# Mutating a minibinder against a Tubby C-terminal domain-containing protein

The target is a Tubby C-terminal domain-containing protein from Saprolegnia.

Target sequence: MPAPPMMRMTQCSVVHRGDGVFELLHNNGIVYRAALRRQSTRTAVVPICNADEKRAVEGQLLGSVDGASYCVVHEDTPMTIIYSATYGRTPRRMHVVLGNAELVNKPPRWVESLQAFGLNFDGRVRVASVKNFVLLSGGADAVMVFGRTPDRNIYVLDYAPPLTPLLAFAIALSSLDAKCAAVS

Starting binder sequence: MTISEDEGLIFFRAETDSGSVITVMMPAEALENLDEEILENIVDYFKENGADVTLEELKRLLKAFRQ

Predicted structure:
């Protein structure tokens, strides 16, 4: 099978400002802001706010106590995000449902001669992390890339339809909140 | 080429001339079982995917990482 084509993506950054505050930046402008300040024994309730002076809540990320499932409340179509438990050497899986769309992280490929997994990212993701992932639509088309940069406070976030900036940001926040994130 | 660790997983990474990043990932405990044949296979994997990596470089990086 040929490698999946990379769709033309909107390129953004997610920036950690301290104290669990994250911002989505596009064209050097802040679009959304959210704070991840969850205690491990509680469900997450994360308002996602517009960055203008009104700071209107545009959506909300809800996370289970165990950090394995999330729901995004935004407009009429909820989005769910499930992180599968890891058993043994199997990397975690990430499953996103948005209406009729199903997005799954690109699975790493076991390579028997290496006794290890092979992973390939484009050059925008430059630092290895269990938080890095690529989401595929229909098993083939990349619709989101999230990953670390050498600046520990800055992440790459690229997305394509059917994701919107708010939905992509919410998925990124869920990955940052999750105890054990998928690795693509 | 770099070697790093995150949450008990070891990442071997190298860039291709086109800017792609080739990665091999294994559990940290697997480092104790890397023999010459496996190291050669890792180098071949990187080369087959377009990253210019040598066995000598890999061995030097691995020695430094284990310290």
């Amino acid at each position: 099978m040929p490698a999946p084509p990379m769709m033309r993506m909107t390129q953004c950054s997610v920036v950690h400002r301290g104290d669990g505050v994250f911002e989505l930046l596009h064209n050097n402008g802040i679009v959304y802001r959210a704070a991840l300040r969850r205690q491990s024994t509680r469900t997450a309730v994360v308002p996602i706010c517009n960055a203008d002076e009104k700071r209107a809540v545009e959506g909300q990320l809800l996370g289970s106590v165990d950090g394995a499932s999330y729901c995004v409340v935004h407009e009429d179509t909820p989005m769910t995000i499930i992180y599968s438990a890891t058993y043994g050497r199997t990397p975690r899986r990430m499953h996103v449902v948005l209406g009729n769309a199903e997005l799954v992280n690109k699975p790493p490929r076991w390579v028997e001669s290496l006794q290890a997994f092979g992973l390939n990212f484009d050059g925008r993701v430059r630092v290895a992390s269990v938080k890095n992932f690529v989401l595929l639509s229909g098993g083939a088309d990349a619709v989101m890339v999230f990953g670390r940069t050498p600046d520990r406070n800055i992440y790459v976030l690229d997305y394509a339809p059917p994701l919107t900036p708010l939905l992509a940001f919410a998925i990124a926040l869920s990955s940052l909140d999750a105890k054990c994130a998928a690795v693509s | 080429m770099t070697i790093s660790e995150d949450e008990g997983l070891i990442f071997f990474r190298a860039e291709t001339d086109s800017g792609s990043v080739i990665t091999v990932m294994m559990p940290a405990e697997a480092l104790e079982n890397l023999d010459e044949e496996i190291l050669e296979n890792i180098v071949d994997y990187f080369k087959e995917n377009g990253a210019d990596v040598t066995l000598e470089e890999l061995k030097r990086l691995l020695k430094a990482f284990r310290q």

Every structure and binding outcome here is computed rather than measured.

1. In the starting binder, which is the current lead, E15 forms a salt bridge with target R126. How would you rate E15D as a change to binding? Most likely neutral, by the prediction, so the lead stays. D15 keeps the salt bridge, though binder R13 loses its contact with target R126. A shorter acid apparently serves about as well.

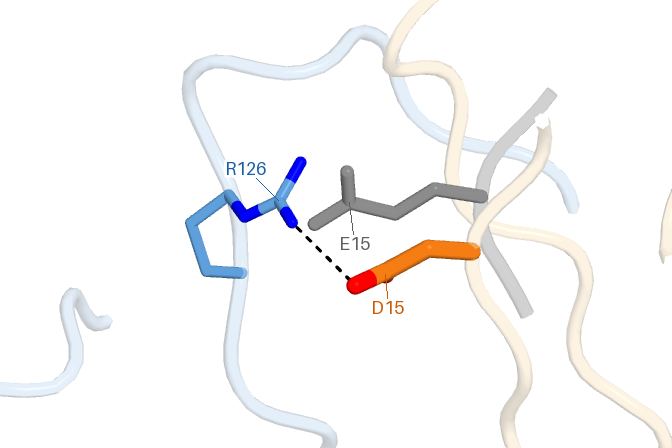
E15D beside target R126, with the old side chain in gray, the new one in orange and target residues in blue. Each close-up shows one of several predicted models, with close polar atoms joined by dashes; the description keeps to bonds found in a majority of the models.

2. E15R puts a positive charge in place of that same partner of target R126. True or false: compared with the current lead, binding changes very little? False; predicted binding deteriorates, and E15 stays. The model cannot place R15 reliably, but trading a salt bridge for two like charges is a plausible cause.

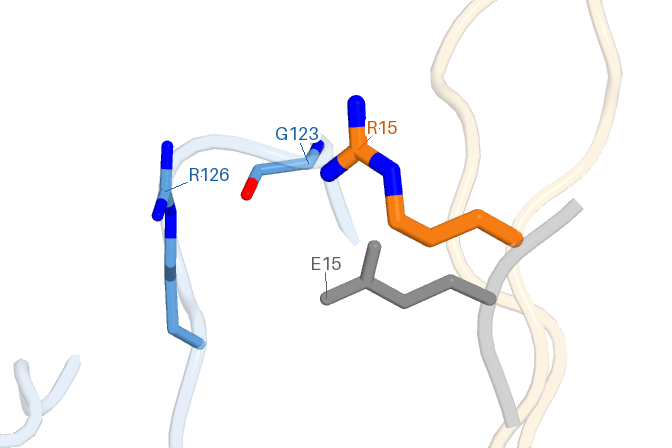
E15R with target G123 and R126.

3. Binder R13 rests against target R126, while binder T23 touches target L119 and shares a backbone hydrogen bond with it. What would you expect from R13I and T23V together? Expect much stronger binding; this variant becomes the current lead. I13 contacts target A128, and V23 keeps the backbone bond while nestling against target L119, F121 and A128. Binder V21 also gains packing against target F121. A better nonpolar fit probably helps, although neither mutation can be credited alone.

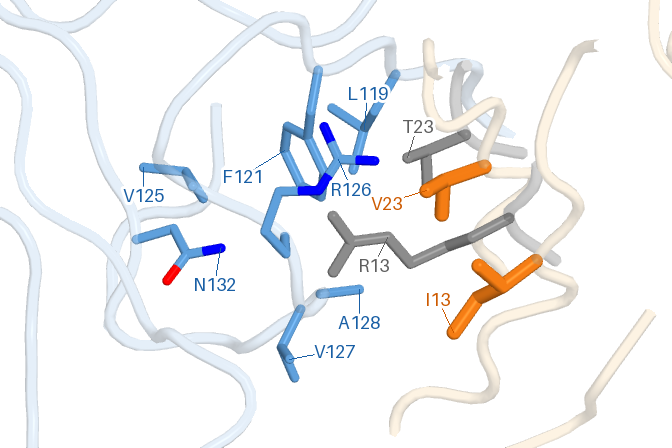
R13I and T23V with target residues including L119, F121, R126 and A128.

4. Binder E7 sits in a loop against target V130. Would E7R disrupt binding? Yes, predicted binding is severely disrupted, and the mutation is dropped. R7 still touches target V130 but lies close to the positive charge of target K131, which suggests repulsion. Elsewhere, binder G19 gains a backbone hydrogen bond, while binder D6, S20 and V21 lose contacts.

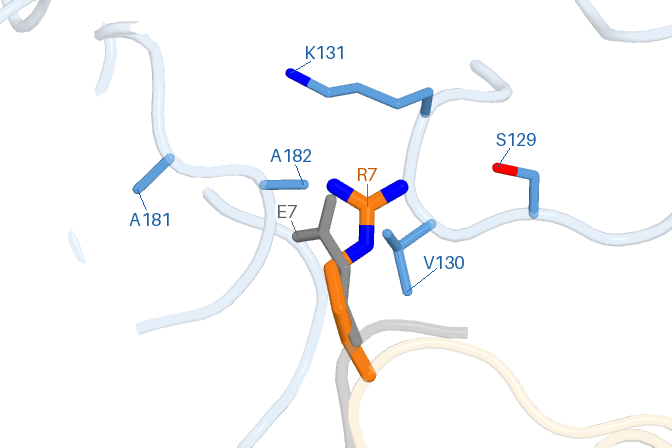
E7R with target residues including S129, V130 and K131.

5. Binder V21 pairs backbones with target F121 and packs against it. From a binder helix, N41 touches target S113 and hydrogen-bonds to its backbone. If V21T and N41Y were made, would binding suffer? Yes, it is predicted to suffer greatly, so neither is kept. T21 retains both interactions, but Y41 only grazes target S113 and L114, and binder G19 loses a hydrogen bond to target R126. The missing bonds, a more polar residue beside target F121, or both could be responsible.

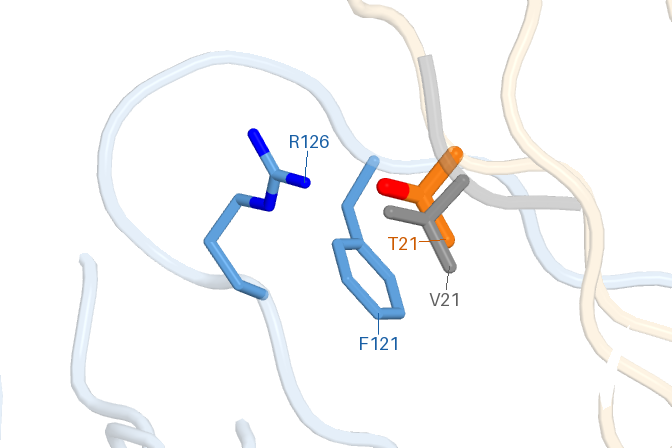
V21T with target F121 and R126.

6. Binder D6 hydrogen-bonds to target S129 and the backbone of V130, and also packs against V130. Binder L9 only brushes target V130 and V183. What is the predicted effect of D6N with L9I? Negative, and strongly so; the current lead stands. Neither new residue has a dependable modelled position. Asparagine may be a poorer hydrogen-bond acceptor here than aspartate, but its effect cannot be separated from that of L9I.

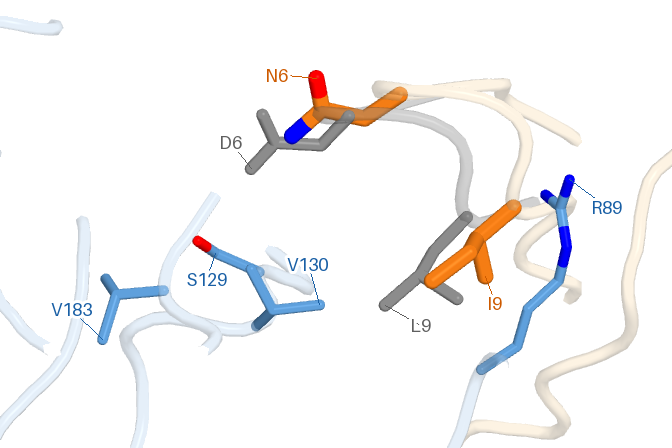
D6N and L9I with target R89, S129, V130 and V183.

7. Binder N49, on a helix, makes only glancing contact with target N120. How would you rate N49R? Neutral, most likely, in the model, and it is not carried forward. R49 comes near the like charge of target R109 without an evident cost, perhaps because a flexible side chain at the edge of the interface has room to adjust.

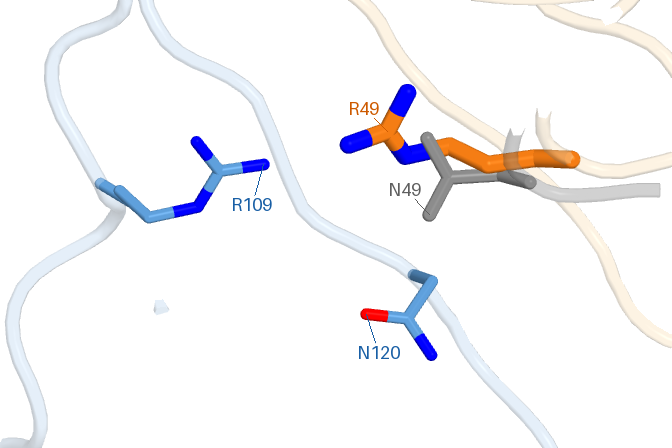
N49R with target R109 and N120.

8. Binder E7 lies against target V130, and binder I13 against target A128. True or false: E7L with I13M changes binding very little? True, according to the prediction, so the current lead is unchanged. L7 still meets target V130, and M13 reaches both V127 and A128 on the target. The acid at binder position 7 seems dispensable in this pairing, though the mutations could be offsetting each other.

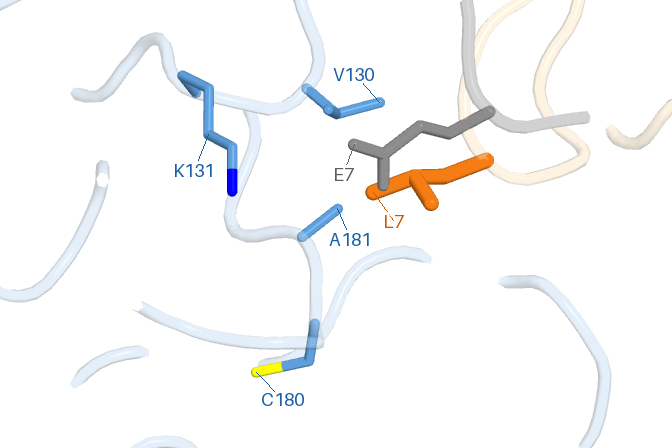
E7L with target V130, K131, C180 and A181.

9. Binder E15 has its salt bridge to target R126, while binder Y45 hydrogen-bonds to target R109 and lies against V111 and L114. What would you expect from E15Q with Y45M? Expect much weaker binding; the variant is set aside. Q15 makes no lasting target contact, M45 keeps only target L114, and binder P27 loses its contact with target R89. Both mutated sites give up interactions, so either or both may explain the drop.

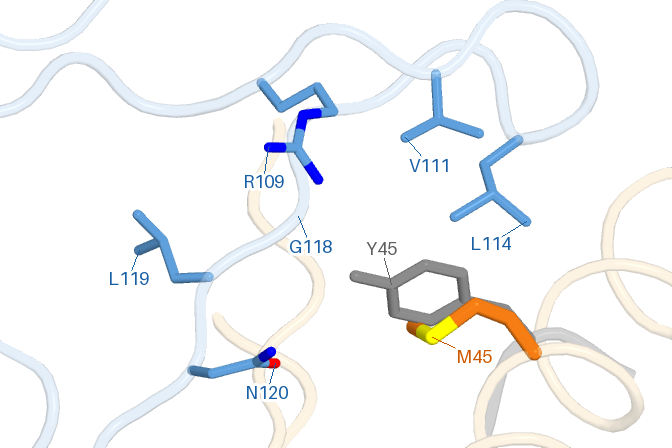
Y45M with target residues including R109, V111 and L114.

10. Y45Q alone replaces the binder tyrosine that meets target R109, V111 and L114. Would it disrupt binding? Yes, computed binding falls sharply, and Y45 stays. The placement of Q45 is uncertain, so its contacts offer no explanation. A reasonable inference is that glutamine cannot cover the nonpolar target patch as an aromatic ring does.

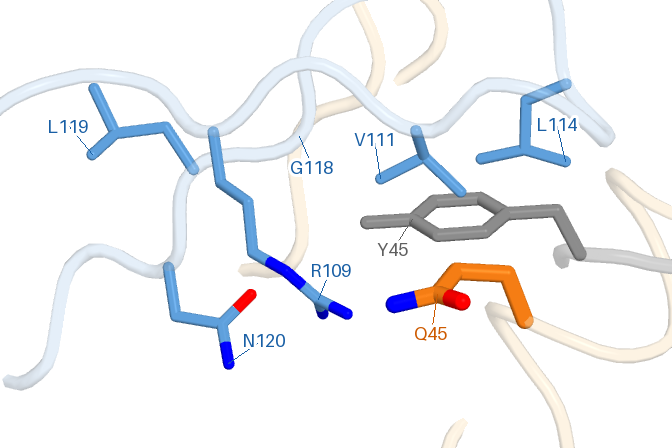
Y45Q with target residues including R109, V111 and L114.

11. Binder E7 touches target V130, whereas binder A30, on a helix, has no consistent target contact. If E7M and A30Q were made, would binding suffer? Yes, predicted binding suffers, and both are discarded. M7 touches target V130 and K179, and Q30 finds no stable partner. Binder D6 loses its hydrogen bond to the backbone of target V130, and binder P27 loses contact with target R89. These indirect losses may account for the decline, but they cannot be assigned to either mutation.

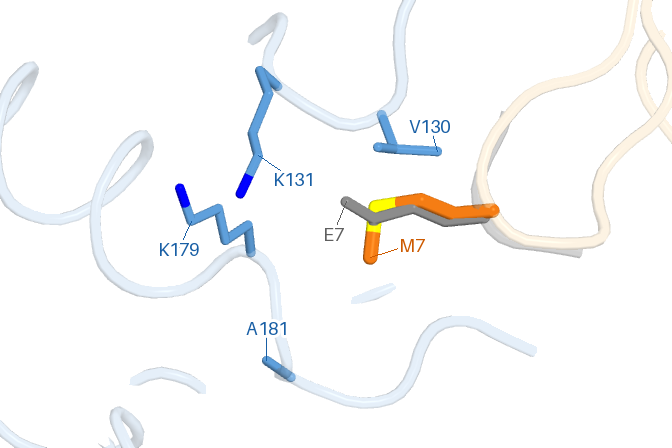
E7M with target V130, K131, K179 and A181.

12. A30D puts an acid at that same unengaged binder position. What is its predicted effect on binding? Neutral, so the current lead keeps A30. D30 does form a salt bridge with target R89. The attraction may only just repay the cost of drawing the charged groups away from water.

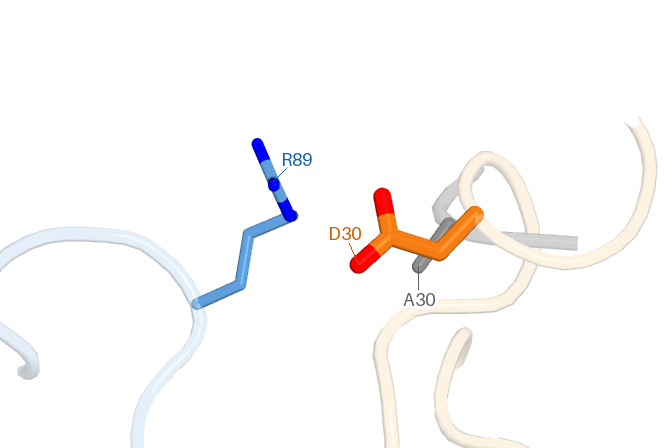
A30D with target R89.

13. Binder S20 hydrogen-bonds to target D122, and binder P27 leans on target R89. How would you rate S20R with P27W? Most likely neutral in the model, and neither is adopted. R20 touches target D122 without the hydrogen bond, while W27 contacts target R89 and bonds to its backbone. Binder I38 also picks up target L114 and Q115. Gains and losses may roughly cancel.

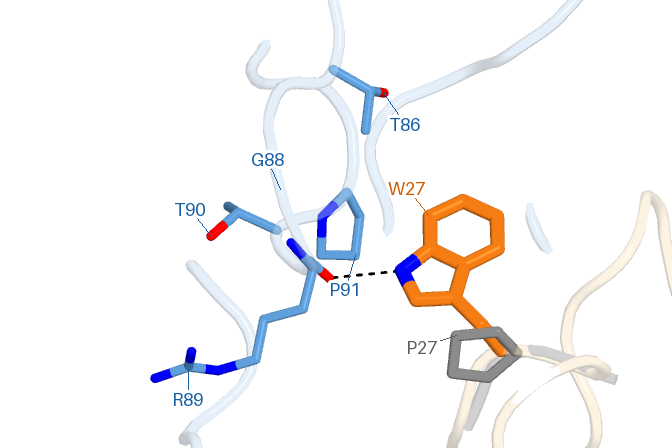
P27W with target residues including G88, R89 and T90.

14. Binder V23 pairs backbones with target L119 and sits among target L119, F121 and A128. True or false: compared with the current lead, V23D changes binding very little? False; predicted binding deteriorates badly, and V23 stays. The model gives D23 no trustworthy position. Burying a charge among these nonpolar residues is probably much more costly than burying valine or the original, uncharged threonine.

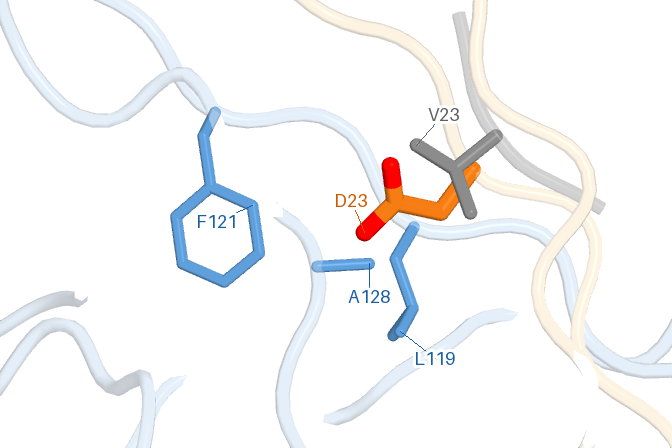
V23D with target L119, F121 and A128.

15. Binder L9, on a strand, scarcely reaches target V130 and V183. What would you expect from L9W? Expect stronger binding, probably; this variant becomes the current lead. W9 packs against target R89, T90, P91, F117 and V130, and binder F11 gains contact with target V130. The large indole ring appears to fill space that leucine leaves open.

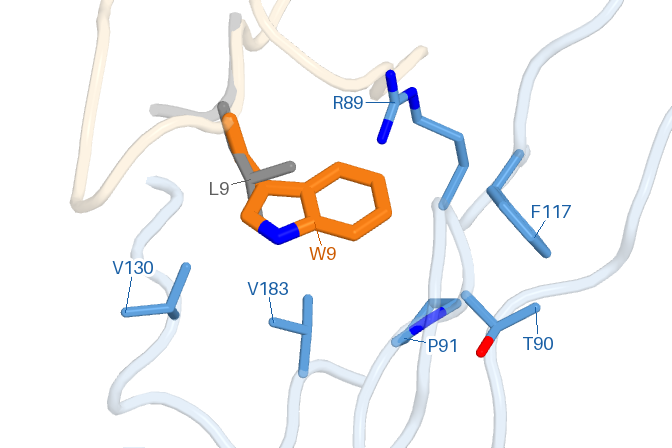
L9W with target R89, T90, P91, F117, V130 and V183.

16. Binder I13 rests on target A128. Would I13N disrupt binding? No, it enhances predicted binding, and this variant becomes the current lead. N13 only skims target A128, binder F11 loses contact with target V130, and binder M25 loses contact with target V183. The contacts do not explain the improvement.

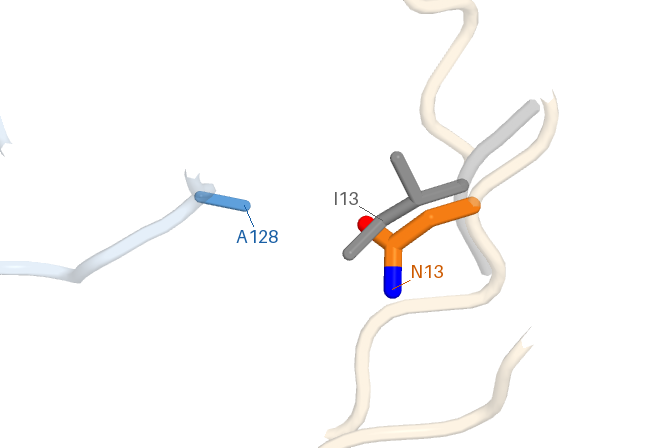
I13N with target A128.

The best design overall carries L9W, R13N and T23V relative to the starting binder, and it is predicted to bind far better, with a confidently modelled interface.

Final binder sequence: MTISEDEGWIFFNAETDSGSVIVVMMPAEALENLDEEILENIVDYFKENGADVTLEELKRLLKAFRQ

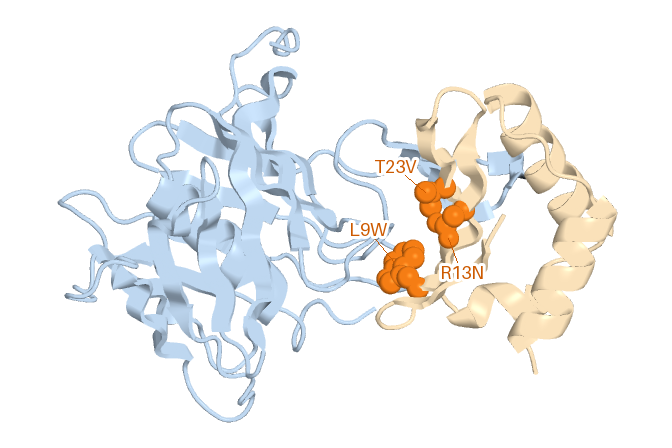
The whole final complex, with the target in pale blue, the binder in pale orange and the side chains changed by L9W, R13N and T23V as orange spheres.

The predictions favor a binder strand whose V21, V23 and M25 pair backbones with target F121, L119 and F117, respectively, and cover them with nonpolar side chains. They also favor a large aromatic residue at binder position 9, where tryptophan spans target R89 to P91, F117 and V130. On the binder helix, Y45 supplies a ring against target V111 and L114, I42 adds nonpolar packing, and N41 hydrogen-bonds to the backbone of target S113.

Around this core, the favored designs keep binder D6 for hydrogen bonds to target S129 and V130, and an acid at binder position 15 for target R126. Binder E7 forms a salt bridge with target K131 in the final model. Binder position 13 does better with asparagine than with isoleucine, so it does not seem to need nonpolar packing.

The predictions argue against arginine at binder positions 7 and 15, which face positive target residues, an acid at position 23, and loss of the ring at position 45. Extra contacts from binder positions 27 and 30 bring no clear predicted gain in the variants tried.